Student: How does a nanobody grip a site made of exposed hydrophobic strand residues, flanked by glycine-rich loops and scattered charges? The target is a bacterial molybdopterin synthase sulfur carrier subunit.

Target: MEIRVEFFGIPRQRAGQSAAAISLTAPATLATLLGELGQQFPGLEGECIERGALRPGYLASIDGDRFVSDPSEIIADGNSVLILSAEAGG

Starting nanobody: QVQLQESGGGLVQAGGSLRLSCAAAGRTDGISVMGWFRQAPGKEREFVGTMNLAAGITYYADSVKGRFIISRDNAKNTVYLQMNSLKPEDTAVYYCAAVELNRYMRLLSAYWGQGTQVTVSS

Co-folded model of the target and the binder:
């Protein structure tokens, strides 16, 4: 399955780019996606992501219709995921 | 509970401007971020921009950066989207969203408005 990911705020700065296409093996969760993002974009690890979970102050929007942060949230093929700062950052 | 009400949509010619408003009512003291999404016919809802309410810092989608400006009322209960240099591609239903965080900066709830139509004719 393929997931389109966009980054805004601190996640964009830490990823070093605005977007990525991420391939995952179904079934997948937000934790699966975040784990892969942390591997491909090490700048996210420690600040935005920690071991497959969003750190406090960060959110995901799935398909522009819900906000989530629970690592167990299901990710489906063709989902568009937005990673953004919910805090002003330092 | 928070209720969001958008207003200010309408029909405008390309190159024109509109200003959308999103008024938040109810228990708003936990709202940390407010922002705008839009959905064009036949497309998924897409991100337009957000504002962190404490610091006033804004983030925008690349497609609108430099043309759209998010601002707020001093009372922090109303957020605006000033849309300048409008293009036919900006035609969509615009939704306001608000995100409530707990004191540990984790998601408690998200709220959505009913949407307001913006139509940009060429």
């Amino acid at each position: 399955m393929e997931i389109r990911v966009e980054f805004f705020g601190i996640p964009r700065q830490r990823a070093g780019q605005s977007a990525a296409a991420i391939s995952l093996t179904a079934p997948a969760t937000l934790a699966t996606l975040l784990g892969e993002l942390g591997q491909q974009f090490p700048g996210l690890e420690g600040e935005c992501i920690e071991r497959g979970a969003l750190r406090p102050g960060y959110l995901a929007s799935i398909d522009g219709d819900r906000f989530v942060s629970d690592p167990s949230e299901i990710i489906a093929d063709g989902n568009s995921v937005l990673i953004l700062s919910a805090e002003a950052g330092g | 509970q928070v209720q969001l009400q958008e207003s200010g949509g309408g029909l405008v010619q390309a190159g024109g401007s509109l200003r959308l408003s999103c008024a938040a009512a109810g228990r708003t003291d936990g709202i940390s971020v407010m922002g705008w999404f839009r959905q064009a016919p036949g497309k998924e809802r897409e991100f337009v921009g957000t504002m962190n309410l404490a610091a006033g810092i804004t983030y925008y989608a690349d497609s609108v950066k430099g043309r759209f400006i998010i601002s707020r009322d001093n009372a922090k209960n109303t957020v605006y989207l000033q849309m300048n240099s409008l293009k036919p591609e900006d035609t969509a239903v615009y939704y306001c969203a608000a995100v409530e965080l707990n004191r540990y900066m984790r998601l408690l709830s998200a709220y959505w408005g009913q949407g307001t139509q913006v139509t940009v004719s060429s």

Tutor: It has to cover nonpolar surface while accommodating the polar groups nearby. All structures and binding outcomes here come from computer models, not measurements. Numbering is sequential along each chain, not an antibody scheme.

Initially, the binder's framework residues Phe37, Phe47 and Trp112 cover a patch including target Phe8, Phe67 and Leu82, and binder Asp62 pairs with target Arg12. CDR3 lies against target Pro56, Gly57, Leu59 and Phe67, while CDR1 and CDR2 meet the target's tail around Ala86.

Student: Taking that as the current lead, what does Met105Tyr do in CDR3?

Tutor: It is predicted to bind worse. Methionine packs against target Pro56, Gly57 and Glu87, with a backbone hydrogen bond to Gly57. The tyrosine design has no reliable pose, so a poor fit for the rigid ring is only a guess.

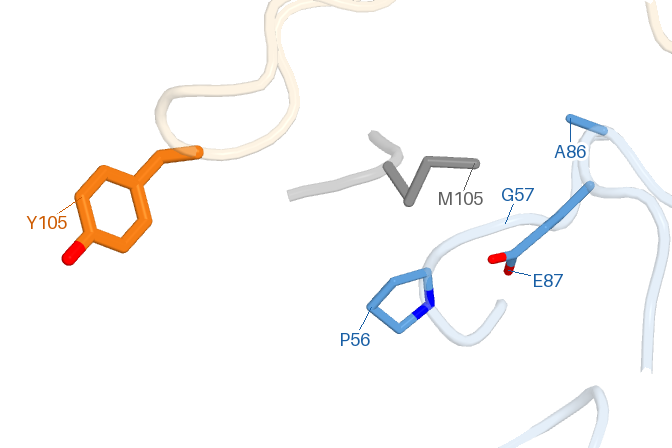
Met105Tyr overlaid on the earlier pose near target Pro56, Gly57 and Glu87, with the old side chain gray, the new one orange and the target blue. These views use one predicted model apiece and draw its polar contacts as dashes; the discussion ignores those that don't recur across predictions.

Student: And Arg106Ser, next door?

Tutor: That is a large predicted loss. Arginine rests against target Pro56, and with serine no dependable binding arrangement emerges. Length or positive charge may matter here. The starting design stays.

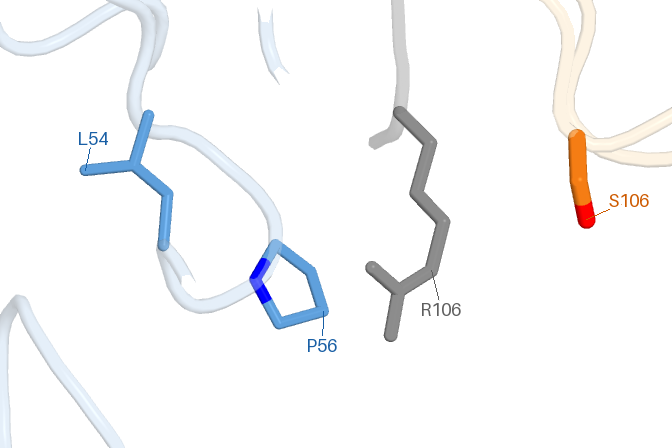
Arg106Ser overlaid on the earlier pose, beside target Leu54 and Pro56.

Student: What about Val33Trp/Asn102Asp, in CDR1 and CDR3?

Tutor: The pair is strongly favored by the calculation and becomes the current lead. Valine touches only target Ala86. Tryptophan also reaches Leu59 and Phe67 and hydrogen-bonds to the Ser85 backbone, its indole offering both a broad nonpolar face and an NH donor. Residue 102 has no lasting contact either way, while binder Glu44 gains a salt bridge to target Arg4. Tryptophan is the likelier contributor, but the changes are not separated.

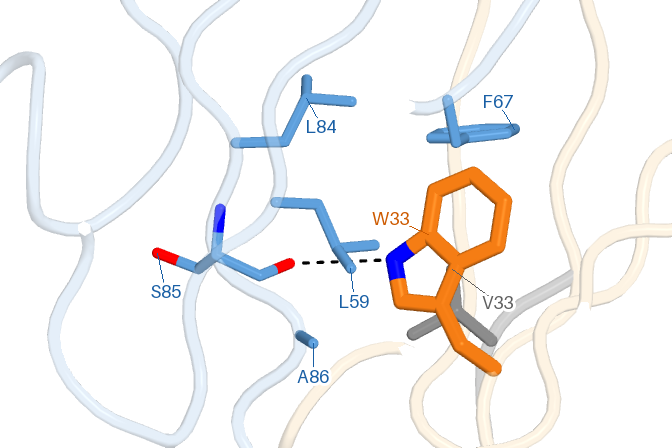
Val33Trp among target Leu59, Phe67, Ser85 and Ala86.

Student: How does Met105Arg fare on that background?

Tutor: It is predicted to be beneficial, and is carried forward. In the current lead, methionine touches target Pro56 and makes the backbone bond to Gly57. Arginine keeps both, and adds packing and a salt bridge with Glu87. Binder Leu101 also settles against target Ala86. A flexible chain with a positive tip plausibly suits this acidic neighbor.

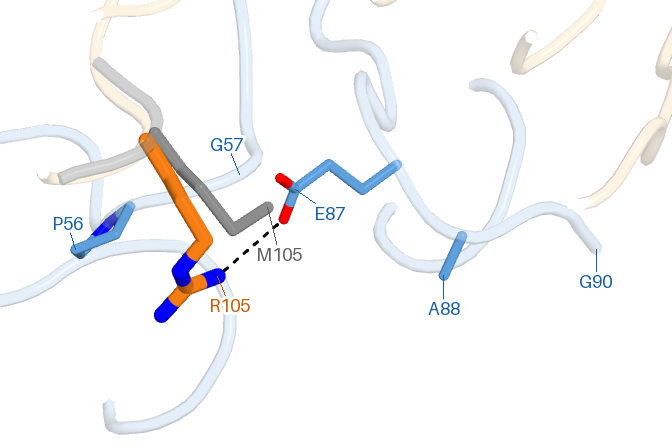
Met105Arg with target Pro56, Gly57 and Glu87.

Student: What happens with Asn52Ile in CDR2?

Tutor: This design is expected to be a stronger binder and takes over as the current lead. Asparagine hydrogen-bonds to the target's Ala86 backbone and touches Glu87. Isoleucine gives up that bond but packs along Ser85, Ala86 and Glu87. The wider nonpolar contact apparently outweighs a hydrogen bond that water could also supply.

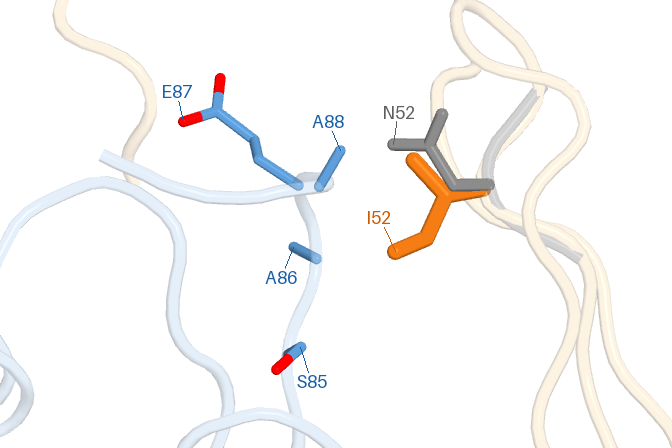
Asn52Ile along target Ser85 to Ala88.

Student: And Tyr59Arg, also in CDR2?

Tutor: It is predicted to bind much worse. The binder's tyrosine lies against target Phe8, Gly9, Leu84 and Ser85, and hydrogen-bonds to the Ser85 backbone. Arginine retains only Gly9. Binder Trp33 picks up target Leu84, but that seems little compensation for replacing a ring with a charge beside hydrophobic residues.

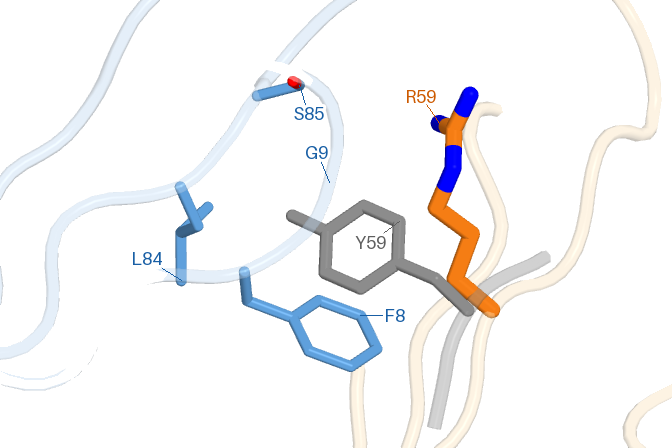
Tyr59Arg near target Phe8, Gly9, Leu84 and Ser85.

Student: What does Tyr104Asp/Arg105Gly do to CDR3?

Tutor: It is predicted to be neutral, so the current lead stands. Residue 104 only grazes target Pro56 in either form. Glycine loses arginine's packing and its salt bridge to Glu87, yet preserves the backbone bond to Gly57. The salt bridge therefore looks dispensable in this pairing, although Asp104 or glycine's backbone freedom could be offsetting its loss.

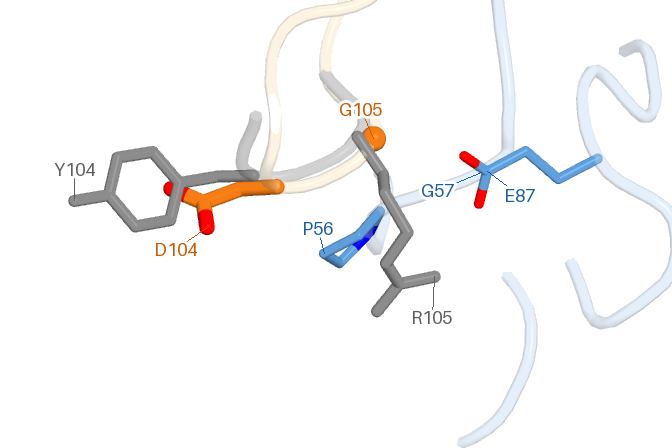
Tyr104Asp/Arg105Gly beside target Pro56, Gly57 and Glu87.

Student: How about Arg106Lys?

Tutor: The calculation sees essentially no difference, and arginine stays. Lysine maintains the contact with target Pro56 and adds a hydrogen bond to the Leu54 backbone. Taken with serine, this suggests that a long, positive side chain suits the position.

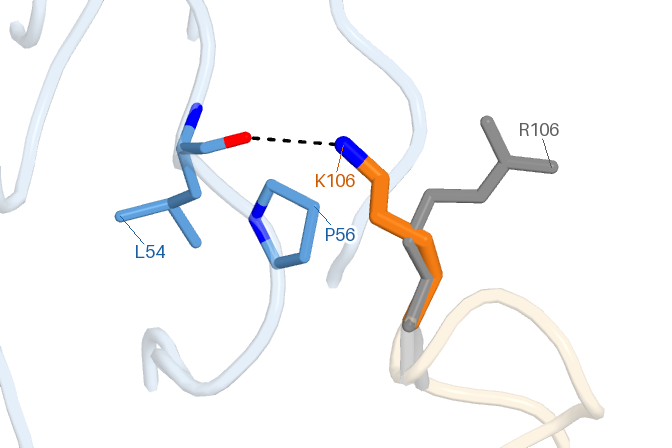
Arg106Lys next to target Leu54 and Pro56.

Student: And Ile52Leu/Tyr104Arg?

Tutor: There is no clear predicted gain or loss, so neither is adopted. Leucine covers target Ser85, Ala86 and Glu87 as isoleucine does, and arginine, like tyrosine, just brushes Pro56. Position 52 seems to accept either aliphatic shape, while 104 appears peripheral.

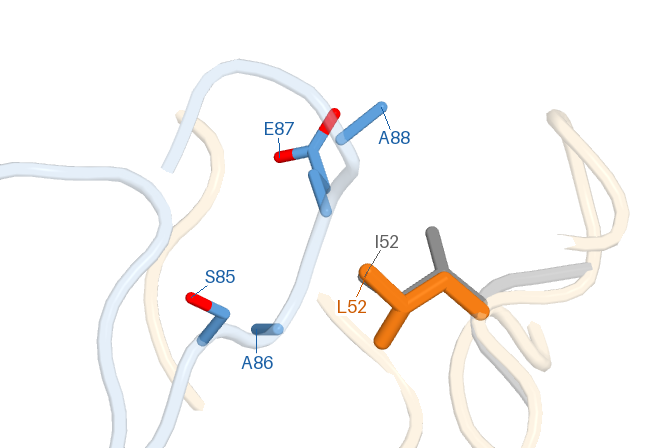
Ile52Leu along target Ser85 to Ala88.

Student: What comes of Tyr59Ala?

Tutor: A weaker binder is expected. Alanine makes no persistent target contact, giving up tyrosine's packing and hydrogen bond. Binder Trp33 also loses its bond to target Ser85 and its contact with Ala86, so the tyrosine may help hold that part of the interface in place.

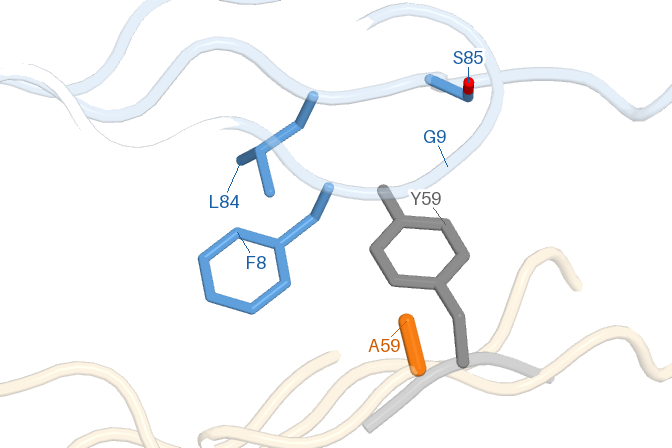
Tyr59Ala near target Phe8, Gly9, Leu84 and Ser85.

Student: What about Ser32Trp/Leu107Tyr, in CDR1 and CDR3?

Tutor: The combination is disfavored by the calculation. Serine hardly reaches target Ala86, whereas tryptophan covers Gly57, Leu59, Ala86 and Glu87 and hydrogen-bonds to Glu87. But Tyr107 gives up leucine's hold on target Leu59, Phe67, Val68 and Ser69. Other contacts shift, with binder Trp33 and Ile52 losing their links to target Ser85. The new contacts seem not to repay the lost ones, though neither change can be blamed alone.

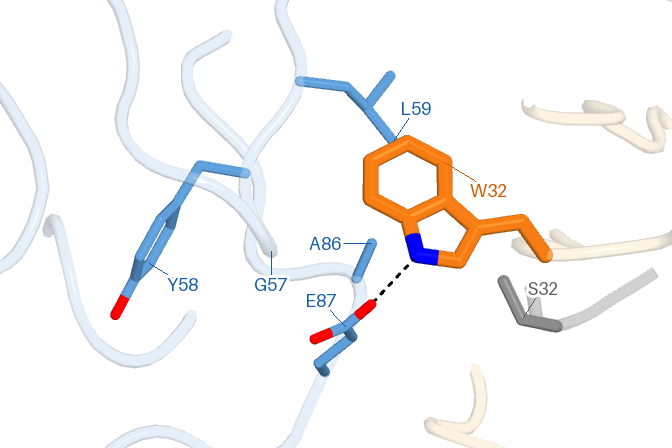
Ser32Trp with target Gly57, Leu59, Ala86 and Glu87.

Student: And Arg105Ser/Leu107Met?

Tutor: Together they are predicted to be strongly deleterious. Neither new residue stays against the target, so the backbone bond to Gly57, the Glu87 salt bridge and leucine's hydrophobic packing all go. Binder Leu108 now touches target Phe67 and Ser69, while Leu101 leaves Ala86. This suggests a displaced CDR3, without showing which change causes it.

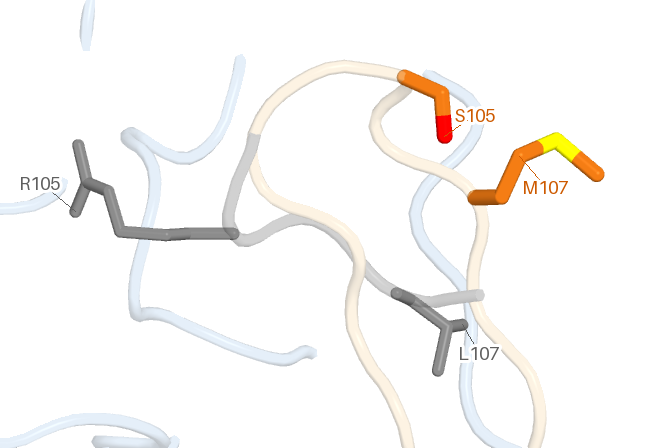
Arg105Ser/Leu107Met with the old binder overlaid on the new pose, and no target residue near enough to draw.

Student: How does Arg105Gln/Ala110Met compare with the current lead?

Tutor: It is expected to be a far weaker binder. Glutamine keeps the packing on target Pro56 and Glu87 and the bond to Gly57, but no salt bridge. Methionine adds target Arg66 to alanine's Phe67 contact, while binder Trp112 loses Phe67 and Leu101 loses Ala86. Since the glycine design tolerates losing the salt bridge, crowding at 110 is a plausible but unproven cause.

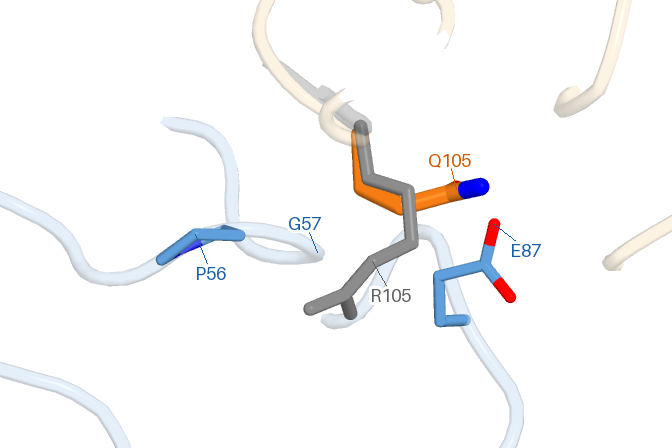
Arg105Gln beside target Pro56, Gly57 and Glu87.

Student: What does Tyr59Gln do?

Tutor: It gives a predicted loss. Glutamine still touches target Phe8 and Gly9 and hydrogen-bonds to the Gly9 backbone, but leaves Leu84 and Ser85. Binder Trp33 gains target Leu84 while losing its own bond to Ser85. A hydrogen bond in a different place apparently cannot replace tyrosine's interactions.

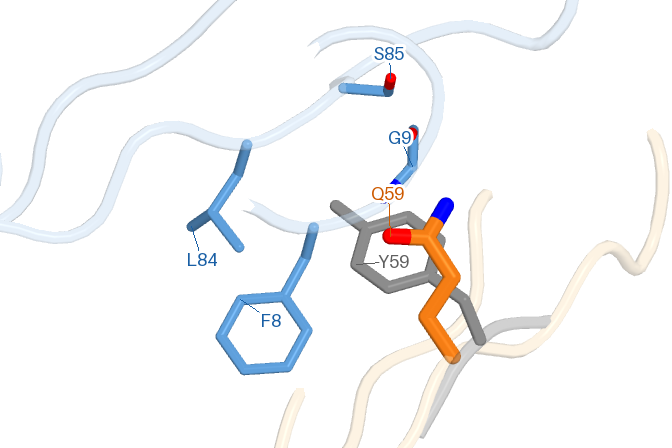
Tyr59Gln near target Phe8, Gly9, Leu84 and Ser85.

Student: And Tyr59Ser?

Tutor: The calculation disfavors it. Serine only skims target Gly9, and binder Trp33 trades its Ser85 bond and Ala86 contact for Leu84. Serine has a hydroxyl, but presumably lacks the reach to put it where tyrosine does.

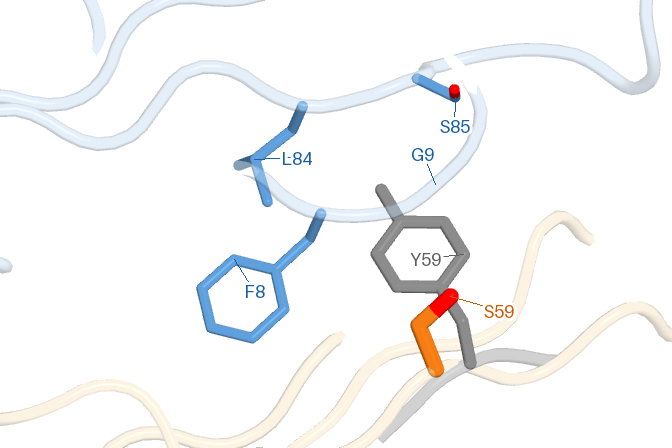
Tyr59Ser near target Phe8, Gly9, Leu84 and Ser85.

Student: What about Val99Gln in CDR3?

Tutor: The predicted loss is large. Valine sits against target Leu59 and Phe67, and the glutamine design cannot be placed with confidence. Burying an amide against those nonpolar residues would probably be costly, though no reliable structure confirms it.

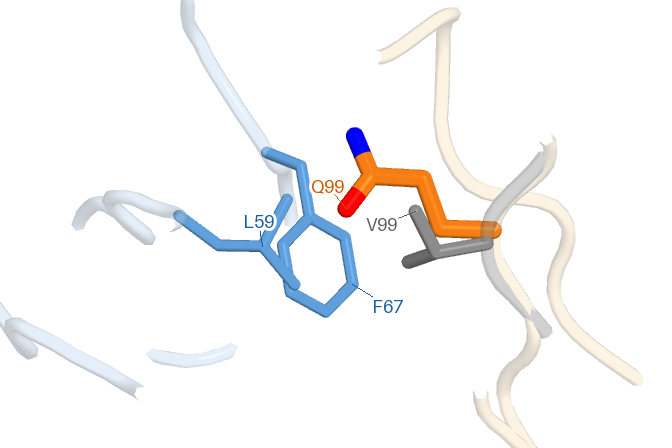
Val99Gln overlaid on the earlier pose, by target Leu59 and Phe67.

Student: How does Tyr59Trp fare?

Tutor: It is predicted to bind worse. Tryptophan touches target Gly9 and Ser85 but loses Phe8, Leu84 and the hydrogen bond, and binder Ile52 slips off target Ser85. Aromatic character alone seems insufficient, with tyrosine's shape and hydroxyl probably both contributing.

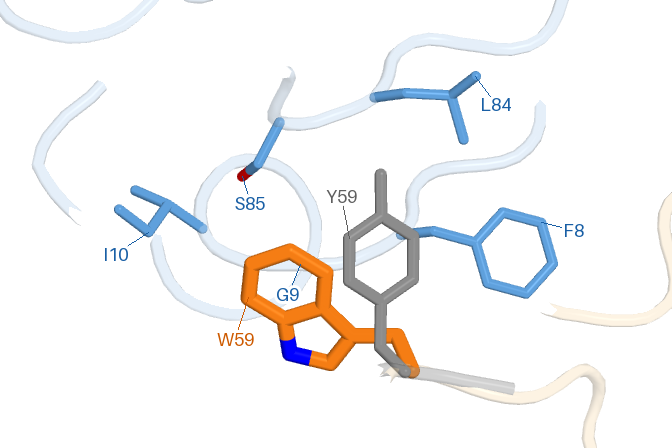
Tyr59Trp near target Phe8, Gly9, Leu84 and Ser85.

Student: And Ile52Thr/Leu101Tyr, in CDR2 and CDR3?

Tutor: That pair is predicted to be deleterious. Threonine keeps target Ala86 and Glu87 and hydrogen-bonds to the Glu87 backbone, but loses Ser85. Tyrosine extends leucine's Ala86 and Glu87 contacts to Gly57 and Leu59, and bonds to the Tyr58 backbone. Binder Ile57 shifts from target Ala88 to Gly89. These contacts do not clearly explain the outcome, although a polar residue at 52 also trails in the asparagine design.

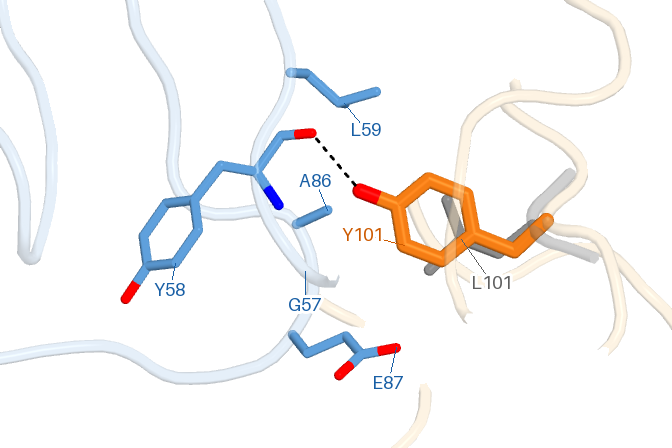
Leu101Tyr with target Gly57, Tyr58, Leu59, Ala86 and Glu87.

Student: Which design comes out best overall?

Tutor: The one carrying Val33Trp/Asn52Ile/Asn102Asp/Met105Arg. It is predicted to bind far better than the start, and its modelled interface is confident.

Final nanobody: QVQLQESGGGLVQAGGSLRLSCAAAGRTDGISWMGWFRQAPGKEREFVGTMILAAGITYYADSVKGRFIISRDNAKNTVYLQMNSLKPEDTAVYYCAAVELDRYRRLLSAYWGQGTQVTVSS

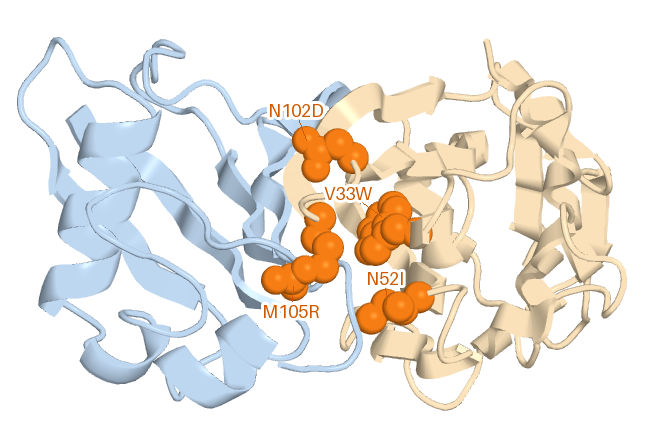
The final complex, with the target pale blue, the binder pale orange and the side chains that differ from the start as orange spheres.

Student: So what does this target want from a binder?

Tutor: The predictions favor close nonpolar cover of target Leu59 and Phe67, supplied by binder Trp33, Val99 and Leu107, with a small Ala110 alongside. Framework Phe37, Phe47 and Trp112 extend that cover, and Asp62 pairs with target Arg12, though none of these four is varied.

Toward the target's tail, they favor isoleucine or leucine at binder position 52 and tyrosine at 59, which spans target Phe8 and Leu84 and, like Trp33, bonds to the Ser85 backbone. By target Pro56, they favor arginine or lysine at binder 106 and a residue at 105 that keeps the backbone bond to Gly57. Arginine there also reaches Glu87, although glycine does about as well when paired with Asp104.

The calculations argue against replacing binder Tyr59, putting a polar amide at 99, shortening 106 to serine or placing tyrosine at 105. Replacing Leu107 or enlarging Ala110 also looks risky, on the evidence of paired changes only. Extra contacts bring no predicted gain in the designs where established ones are displaced.